Student: This site mixes greasy side chains, charged groups and exposed backbone, so a binder has to cover nonpolar surface without leaving polar atoms stranded. The target is subunit IIB of a bacterial PTS ascorbate transporter, and the binder is an antibody Fv.

The target sequence is: MKILTVCGLGMGSSLILKMNVEAVLKQHGIQASVEHMDVSSAASANADVVITNAELVDNLKHLSCPVVVVNNYIDNAEITAALTQAKILPAGEPS

The starting design is: VH: DVQLQESGPGLVKPSQSLSLTCSVTGYSMNSFYVWSWIRQFPGNKLEWMGYINYFGDVNFNPSLKSRFSITRDTSKNQFFLKLNSVTTEDTATYYCTRDDTTVQAPAFWGQGTSVTVSS VL: DIQLTQTTSSLSASLGDRVTISCRASQDNDGYFNWYQQKPDGTVKLLIYYISNLASGVPSRFTASGSGRDYSLAISNLEQEDIATYFCQQDEGYRETFGGGTKLEIK

Backbone model:
Amino acid sequence: MKILTVCGLGMGSSLILKMNVEAVLKQHGIQASVEHMDVSSAASANADVVITNAELVDNLKHLSCPVVVVNNYIDNAEITAALTQAKILPAGEPS
Amino acid sequence: DVQLQESGPGLVKPSQSLSLTCSVTGYSMNSFYVWSWIRQFPGNKLEWMGYINYFGDVNFNPSLKSRFSITRDTSKNQFFLKLNSVTTEDTATYYCTRDDTTVQAPAFWGQGTSVTVSS
Amino acid sequence: DIQLTQTTSSLSASLGDRVTISCRASQDNDGYFNWYQQKPDGTVKLLIYYISNLASGVPSRFTASGSGRDYSLAISNLEQEDIATYFCQQDEGYRETFGGGTKLEIK
């Protein structure tokens, strides 16, 4: 499974999102290749899932894969909730 | 772009199993999409039945999980519902759905298929 | 599980009116809250996702808001094509529920 984390042009925040997504996936035992890039590179890329923020979704909605929205790239609770909502993480009963 | 079509028997006898097929066109089921079954009872009440994800994991409405199963055949671009031990309370219109690529919610719905459970 | 209550099951209004449809959740919601339109022929369409965002192709006369347990859908400048039943829906990632629906008729 290939995941792209995406930020705006000249922004380094997609690397931060990549690292946090990798941590969340590792906590849930999910095997995936996560790459970061800016929106201009991501628009022509192939991926199984794209993770970005609400401001960039329109630039990426032409992709034929899920585009998952996370607004706070350092909030692992938000990342976990978004990946669970997208059914990428197992939907366990919350405790 | 993507189209979903339900098919199966319109009449099932009580205590038998209901089996329905959702046929998908426009896109391959080998992608990371989420596929669901939702039914609508007489009187318009909607009930989410369950979904199947990319990994083949399923999640069911707790009211159904002992009777309900969902499977898929990606080579035929189809996914399936099976509901065991049906009663007249399972009479409904059954919809298959896919989540939107940018919205994590059922956005593509089939036309629905009417199923009556009657002697 | 979370139950969604639409206390108004049927609503009549005139062309050009503004109507508001309410939905109350039994528990606080974390924002995965949607609205659906079902036409009389049975066709179902996503209108609003994540509380207030318009789905593709939905006219701007549809608006929605809410937080916590209280959510609403508003339709301005009612048109004949708005005759439908409107459902709220929420998704907890492991369980989805719908409101009972509000049928809108144009008098």
């Amino acid at each position: 499974m290939k995941i792209l984390t995406v930020c705006g042009l000249g922004m380094g925040s997609s690397l931060i999102l990549k690292m946090n997504v990798e941590a969340v996936l590792k906590q849930h035992g999910i095997q995936a290749s996560v790459e970061h890039m800016d929106v201009s590179s991501a628009a022509s890329a192939n991926a199984d899932v794209v993770i970005t923020n609400a401001e960039l979704v329109d630039n990426l909605k032409h992709l034929s894969c899920p585009v998952v929205v996370v607004n706070n790239y350092i909030d692992n609770a938000e990342i976990t909730a978004a990946l669970t909502q997208a059914k990428i993480l197992p939907a366990g009963e919350p405790s | 772009d993507v189209q979903l079509q339900e098919s199966g028997p319109g009449l099932v006898k009580p205590s038998q199993s209901l089996s329905l097929t959702c046929s998908v066109t426009g896109y391959s089921m080998n992608s990371f999409y989420v596929w669901s079954w939702i039914r609508q009872f007489p009187g318009n009440k909607l009930e989410w039945m369950g979904y199947i994800n990319y990994f083949g994991d399923v999640n069911f409405n707790p009211s159904l999980k002992s009777r309900f199963s969902i499977t898929r055949d990606t080579s035929k671009n189809q996914f399936f519902l099976k509901l065991n031990s049906v009663t007249t309370e399972d009479t409904a219109t059954y919809y298959c759905t896919r989540d939107d690529t940018t919205v994590q919610a059922p956005a593509f719905w089939g036309q629905g298929t009417s199923v009556t459970v009657s002697s | 599980d979370i139950q969604l209550t639409q206390t108004t099951s049927s609503l009549s209004a005139s062309l050009g009116d503004r109507v508001t449809i309410s939905c109350r959740a039994s528990q606080d919601n974390d924002g995965y809250f949607n609205w659906y339109q079902q036409k009389p022929d049975g066709t179902v369409k996503l209108l609003i996702y994540y509380i207030s965002n318009l789905a593709s192709g939905v006219p701007s006369r549809f608006t929605a808001s809410g937080s916590g347990r209280d959510y609403s859908l508003a339709i301005s400048n009612l048109e004949q094509e708005d005759i439908a039943t409107y459902f709220c829906q929420q998704d907890e990632g492991y369980r989805e529920t719908f409101g009972g629906g509000t049928k809108l008729e144009i008098k």

How do the two meet?

Tutor: Every structure and outcome here is computed, so treat each as a plausible prediction that no measurement has confirmed. Numbering runs sequentially along each chain, and binder residues carry VH or VL. CDR-H3 hydrogen-bonds to a target strand at Val67, CDR-H1 lies over target Asp48 and Pro66, and both chains surround target Lys87. Each design is made from the baseline, the best so far, and compared with it.

Student: What does VH Q104H do in CDR-H3?

Tutor: It is superior by the score and becomes the baseline. Like glutamine, histidine hydrogen-bonds to the backbone of target Val67 and rests against Gln85 and Ala86. It also reaches target Pro66, while its own backbone bonds to Lys87. The ring probably adds packing without giving up the polar link.

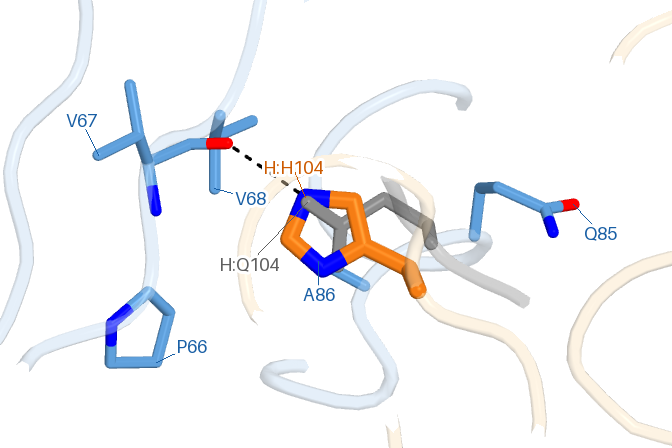
VH Q104H near target Pro66, Val67 and Ala86, with the old side chain gray, the new one orange and the target blue. The close-ups each come from a single predicted structure, whose polar contacts are dashed; the text goes by what most predictions agree on, which may be fewer bonds.

Student: And VH F55L, in CDR-H2?

Tutor: That mutation is predicted to be harmful. VH Phe55 nestles against target Met1, Ile30 and Ile88, whereas leucine only grazes Ile88. The backbone bond from VH His104 to target Lys87 also goes. Leucine seems too small to span this hydrophobic patch.

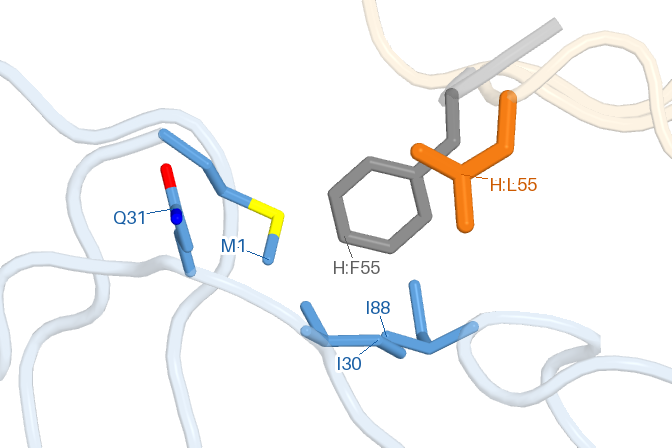
VH F55L beside target Met1, Ile30 and Ile88.

Student: What about VH D57V/VL Y94S, in CDR-H2 and CDR-L3?

Tutor: The pair is inferior by the score. Valine sits more fully against target Pro90, and serine keeps tyrosine's contact with target Ala91. But the pose shifts: despite new contacts with target Ile88 and Ala32, CDR-H3 loses its backbone pairing with Val67 and its contact with Val57 on the target. Neither mutation can be blamed alone.

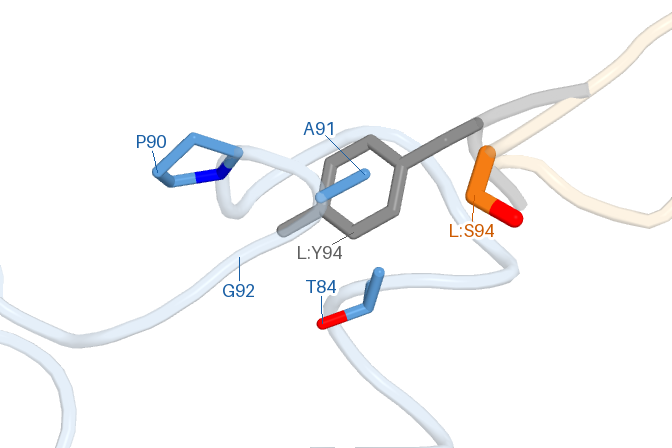
VL Y94S with target Pro90 and Ala91.

Student: How does VH F32R fare in CDR-H1?

Tutor: It is predicted to be helpful and joins the baseline. Phenylalanine lies against target Met1, Asp48 and Pro66. Arginine instead forms a salt bridge with Asp48, hydrogen-bonds to Asn46 and pairs backbones with Ser64, though VH Tyr33 loses its own bond to that serine. Giving the target's carboxylate a charged partner plausibly outweighs the lost packing.

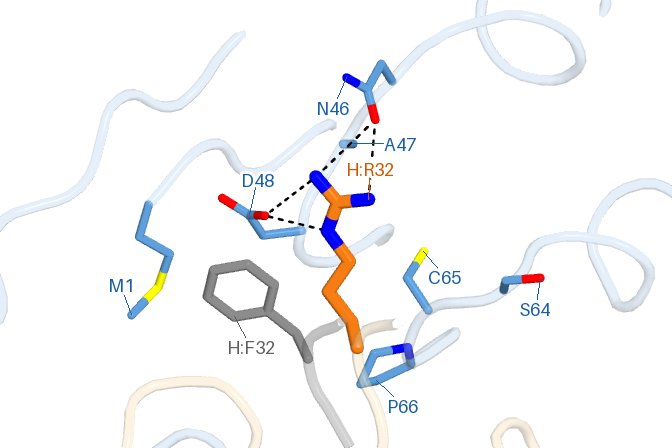
VH F32R among target Asn46, Asp48 and Ser64.

Student: What happens with VH V34L/VL Y94F, in CDR-H1 and CDR-L3?

Tutor: This design is far inferior by the score. In the baseline, VH Val34 touches target Lys87 and VL Tyr94 touches target Ala91. The variant cannot be placed reliably, so its contacts explain nothing, and the effects of added bulk and a missing hydroxyl cannot be separated.

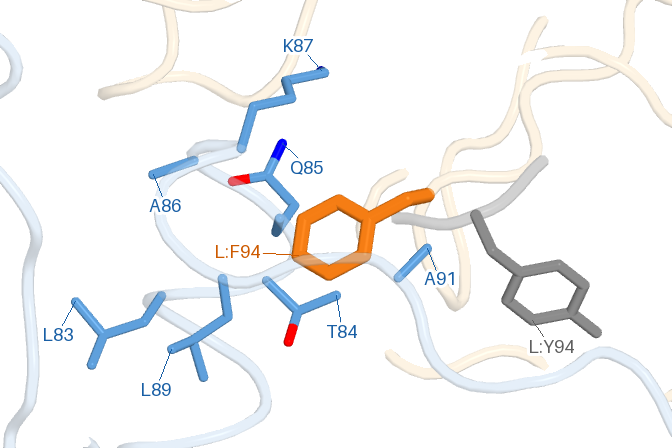
VL Y94F, laid onto the earlier design's pose, near target Lys87, Leu89 and Ala91.

Student: VH D99E lengthens an acid in CDR-H3. What follows?

Tutor: It is predicted to be very harmful. Either acid forms a salt bridge with target Lys87, but VH His104 now loses its contact with target Pro66 and its backbone bond to Gln85, and VH Tyr33 leaves target Ser64. The extra methylene may preserve the charge pair only by displacing its neighbours.

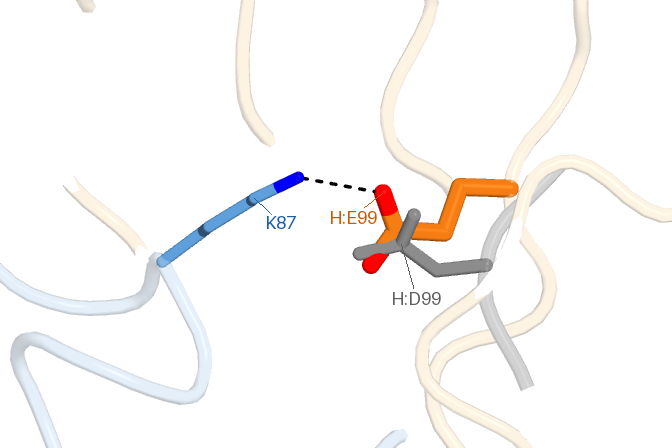
VH D99E beside target Lys87.

Student: And VH Y51L, in CDR-H2?

Tutor: By the score, it is inferior. Leucine leans on target Lys87 as tyrosine does, and VL Tyr94 even gains contacts with target Lys87 and Leu89. The contacts don't explain the decline, though a flat aromatic face may suit lysine better than a branched chain.

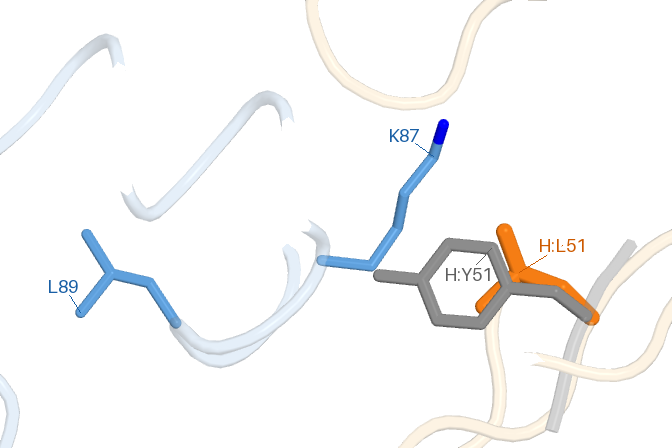
VH Y51L with target Lys87 and Leu89.

Student: What does VH R32Y do?

Tutor: It is predicted to be harmful, so arginine stays. Tyrosine returns to target Met1, Asp48 and Pro66, much like the original phenylalanine, giving up the salt bridge and the bond to Asn46. Both aromatics trail arginine, which supports the idea that this spot favors a positive, hydrogen-bonding partner.

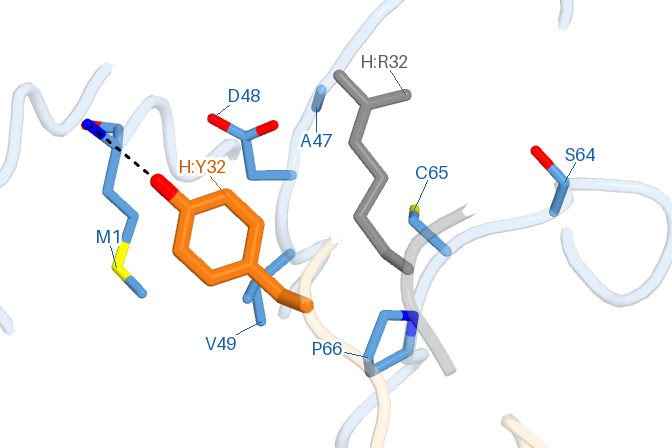
VH R32Y near target Met1, Asp48 and Pro66.

Student: How about VL G93R, in CDR-L3?

Tutor: It is predicted to be harmless but brings no clear gain, so the baseline stands. Glycine only brushes target Thr84 and Gln85, and arginine finds no lasting partner. A charge with nothing to pair with presumably contributes little.

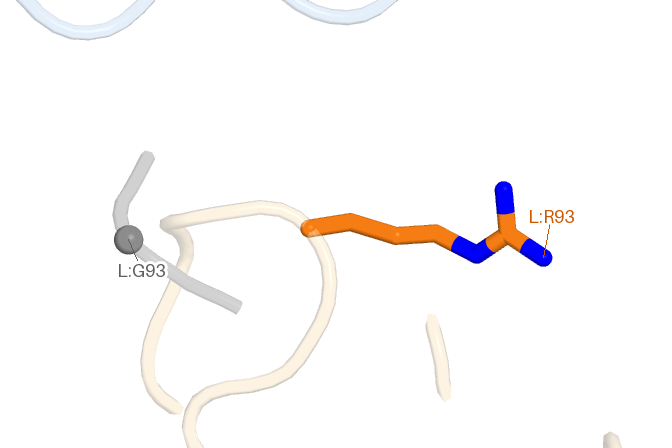
VL G93R, with the old binder laid onto the new pose and no target residue close enough to draw.

Student: What comes of VH H104S?

Tutor: The design is far inferior by the score. Serine hydrogen-bonds to target Gln85 and Lys87, but loses histidine's packing against Pro66 and its bond to the Val67 backbone. Glutamine and histidine both reach that strand, and serine is probably too short.

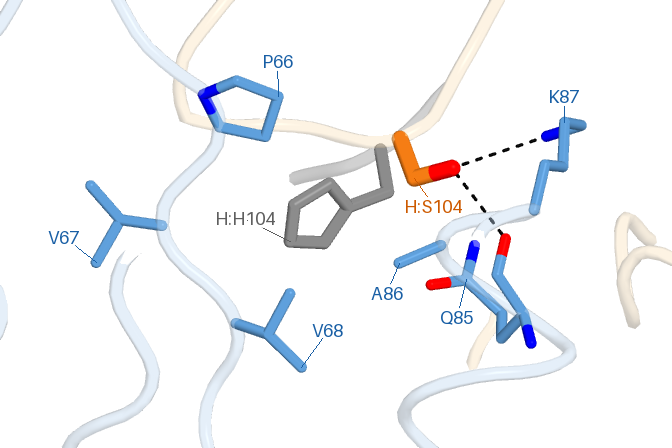
VH H104S among target Pro66, Val67, Gln85 and Lys87.

Student: And VL E96Y, in CDR-L3?

Tutor: The prediction is that it is harmful. Tyrosine touches and hydrogen-bonds to target Lys87, but glutamate's salt bridge is gone. So are the bridge from VH Asp99 and the backbone bonds from VH His104 to target Gln85 and Lys87. A neutral hydroxyl seems a poor substitute in this charged network.

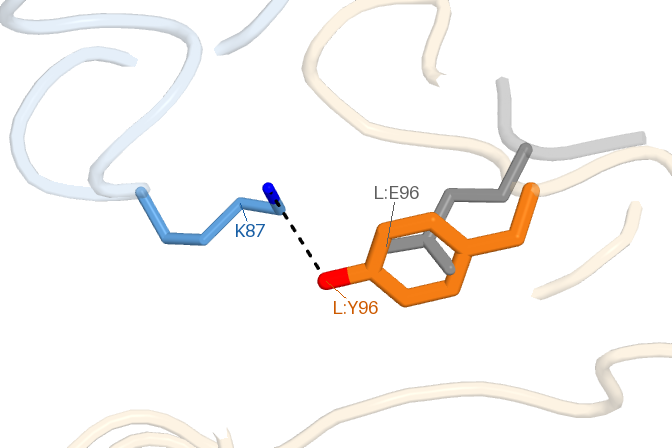
VL E96Y beside target Lys87.

Student: What is the result of VH Y51E?

Tutor: It is far inferior by the score. Tyrosine rests against target Lys87, but with glutamate there is no trustworthy arrangement to inspect. One guess is that another acid repels those already gathered around that lysine.

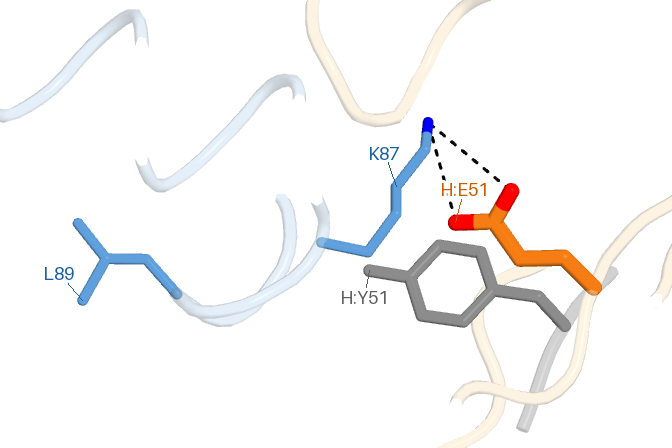
VH Y51E with target Lys87 and Leu89.

Student: How does VH Y54P/T101N fare, across CDR-H2 and CDR-H3?

Tutor: It is superior by the score, and both mutations enter the baseline. Where tyrosine hardly meets target Asp48, proline fits against Pro66 and Ile88. Asparagine keeps threonine's backbone pairing with target Val67 and adds hydrogen bonds to the backbone of Lys61, Leu63 and Cys65, a job well suited to an amide. VH Phe55 also gains target Ile3, while VH His104 trades target Gln85 for Val68. Either mutation, or both, could account for the gain.

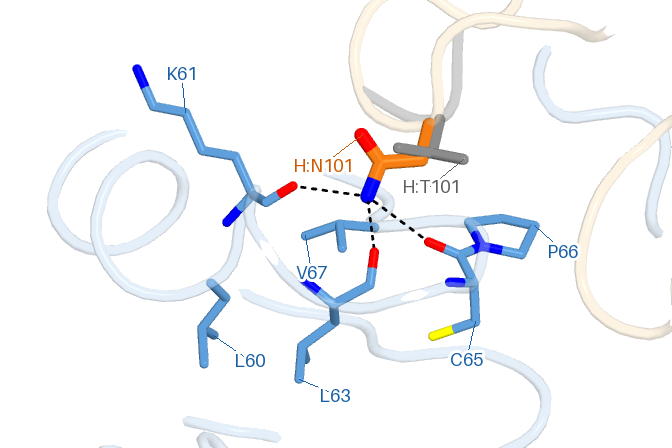
VH T101N near target Lys61, Leu63, Cys65 and Val67.

Student: What about the neighbouring VH T102I?

Tutor: It is level by the score and is not carried forward. Both side chains lie against target Val57 and Lys61. Both are also beta-branched, so shape may matter more here than the hydroxyl.

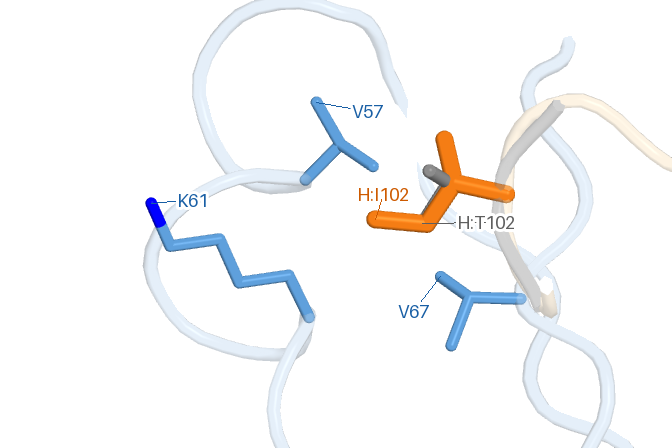
VH T102I beside target Val57, Lys61 and Val67.

Student: And VH Y51R?

Tutor: This is predicted to be harmful. Arginine still contacts target Lys87, but VL Glu96 loses its salt bridge to that lysine, perhaps because the added positive charge competes for it. With leucine, glutamate and arginine all behind tyrosine, a neutral aromatic appears to fit best.

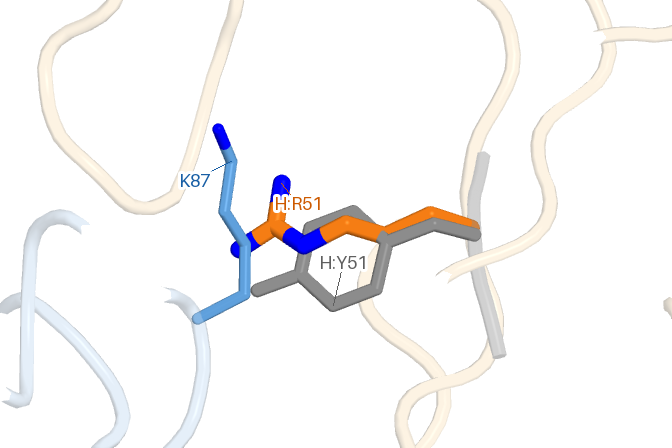
VH Y51R next to target Lys87.

Student: Which design is best overall?

Tutor: The one carrying VH F32R/Y54P/T101N/Q104H, with VL unchanged. It is far superior to the start by the score, and its interface is predicted with moderate confidence.

Its sequence is: VH: DVQLQESGPGLVKPSQSLSLTCSVTGYSMNSRYVWSWIRQFPGNKLEWMGYINPFGDVNFNPSLKSRFSITRDTSKNQFFLKLNSVTTEDTATYYCTRDDNTVHAPAFWGQGTSVTVSS VL: DIQLTQTTSSLSASLGDRVTISCRASQDNDGYFNWYQQKPDGTVKLLIYYISNLASGVPSRFTASGSGRDYSLAISNLEQEDIATYFCQQDEGYRETFGGGTKLEIK

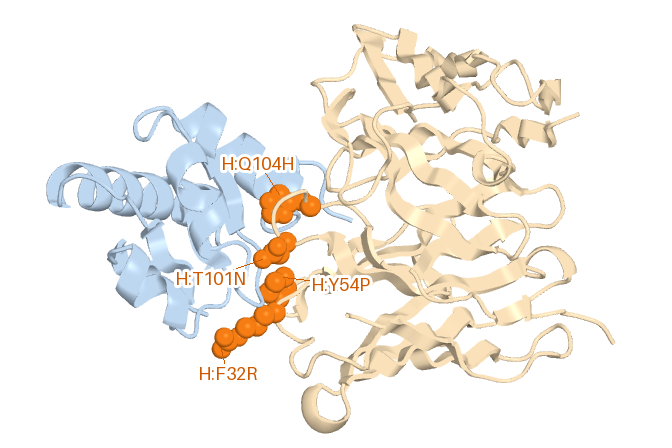
The final complex, with the target pale blue, the binder pale orange and side chains that differ from the start as orange spheres.

Student: So what does this target want from a binder?

Tutor: The predictions favor enclosing target Lys87 with the acids VH Asp99, VL Asp91 and VL Glu96, while VH Val34 and the aromatic VH Tyr51 lie alongside it. They favor a large hydrophobic ring at VH 55 for the patch around target Met1, Ile30 and Ile88, and arginine at VH 32 for target Asp48. The exposed target backbone from Lys61 to Val67 suits polar side chains that can reach it: histidine at VH 104, and asparagine at VH 101, the latter supported only together with proline at VH 54.

VH 102 tolerates isoleucine and VL 93 tolerates arginine, without clear benefit. The predictions argue against shrinking VH 55 or VH 104, lengthening VH Asp99, replacing VL Glu96 with a neutral ring, or putting either charge at VH 51. Around the target's lysine, fit appears to matter as well as charge.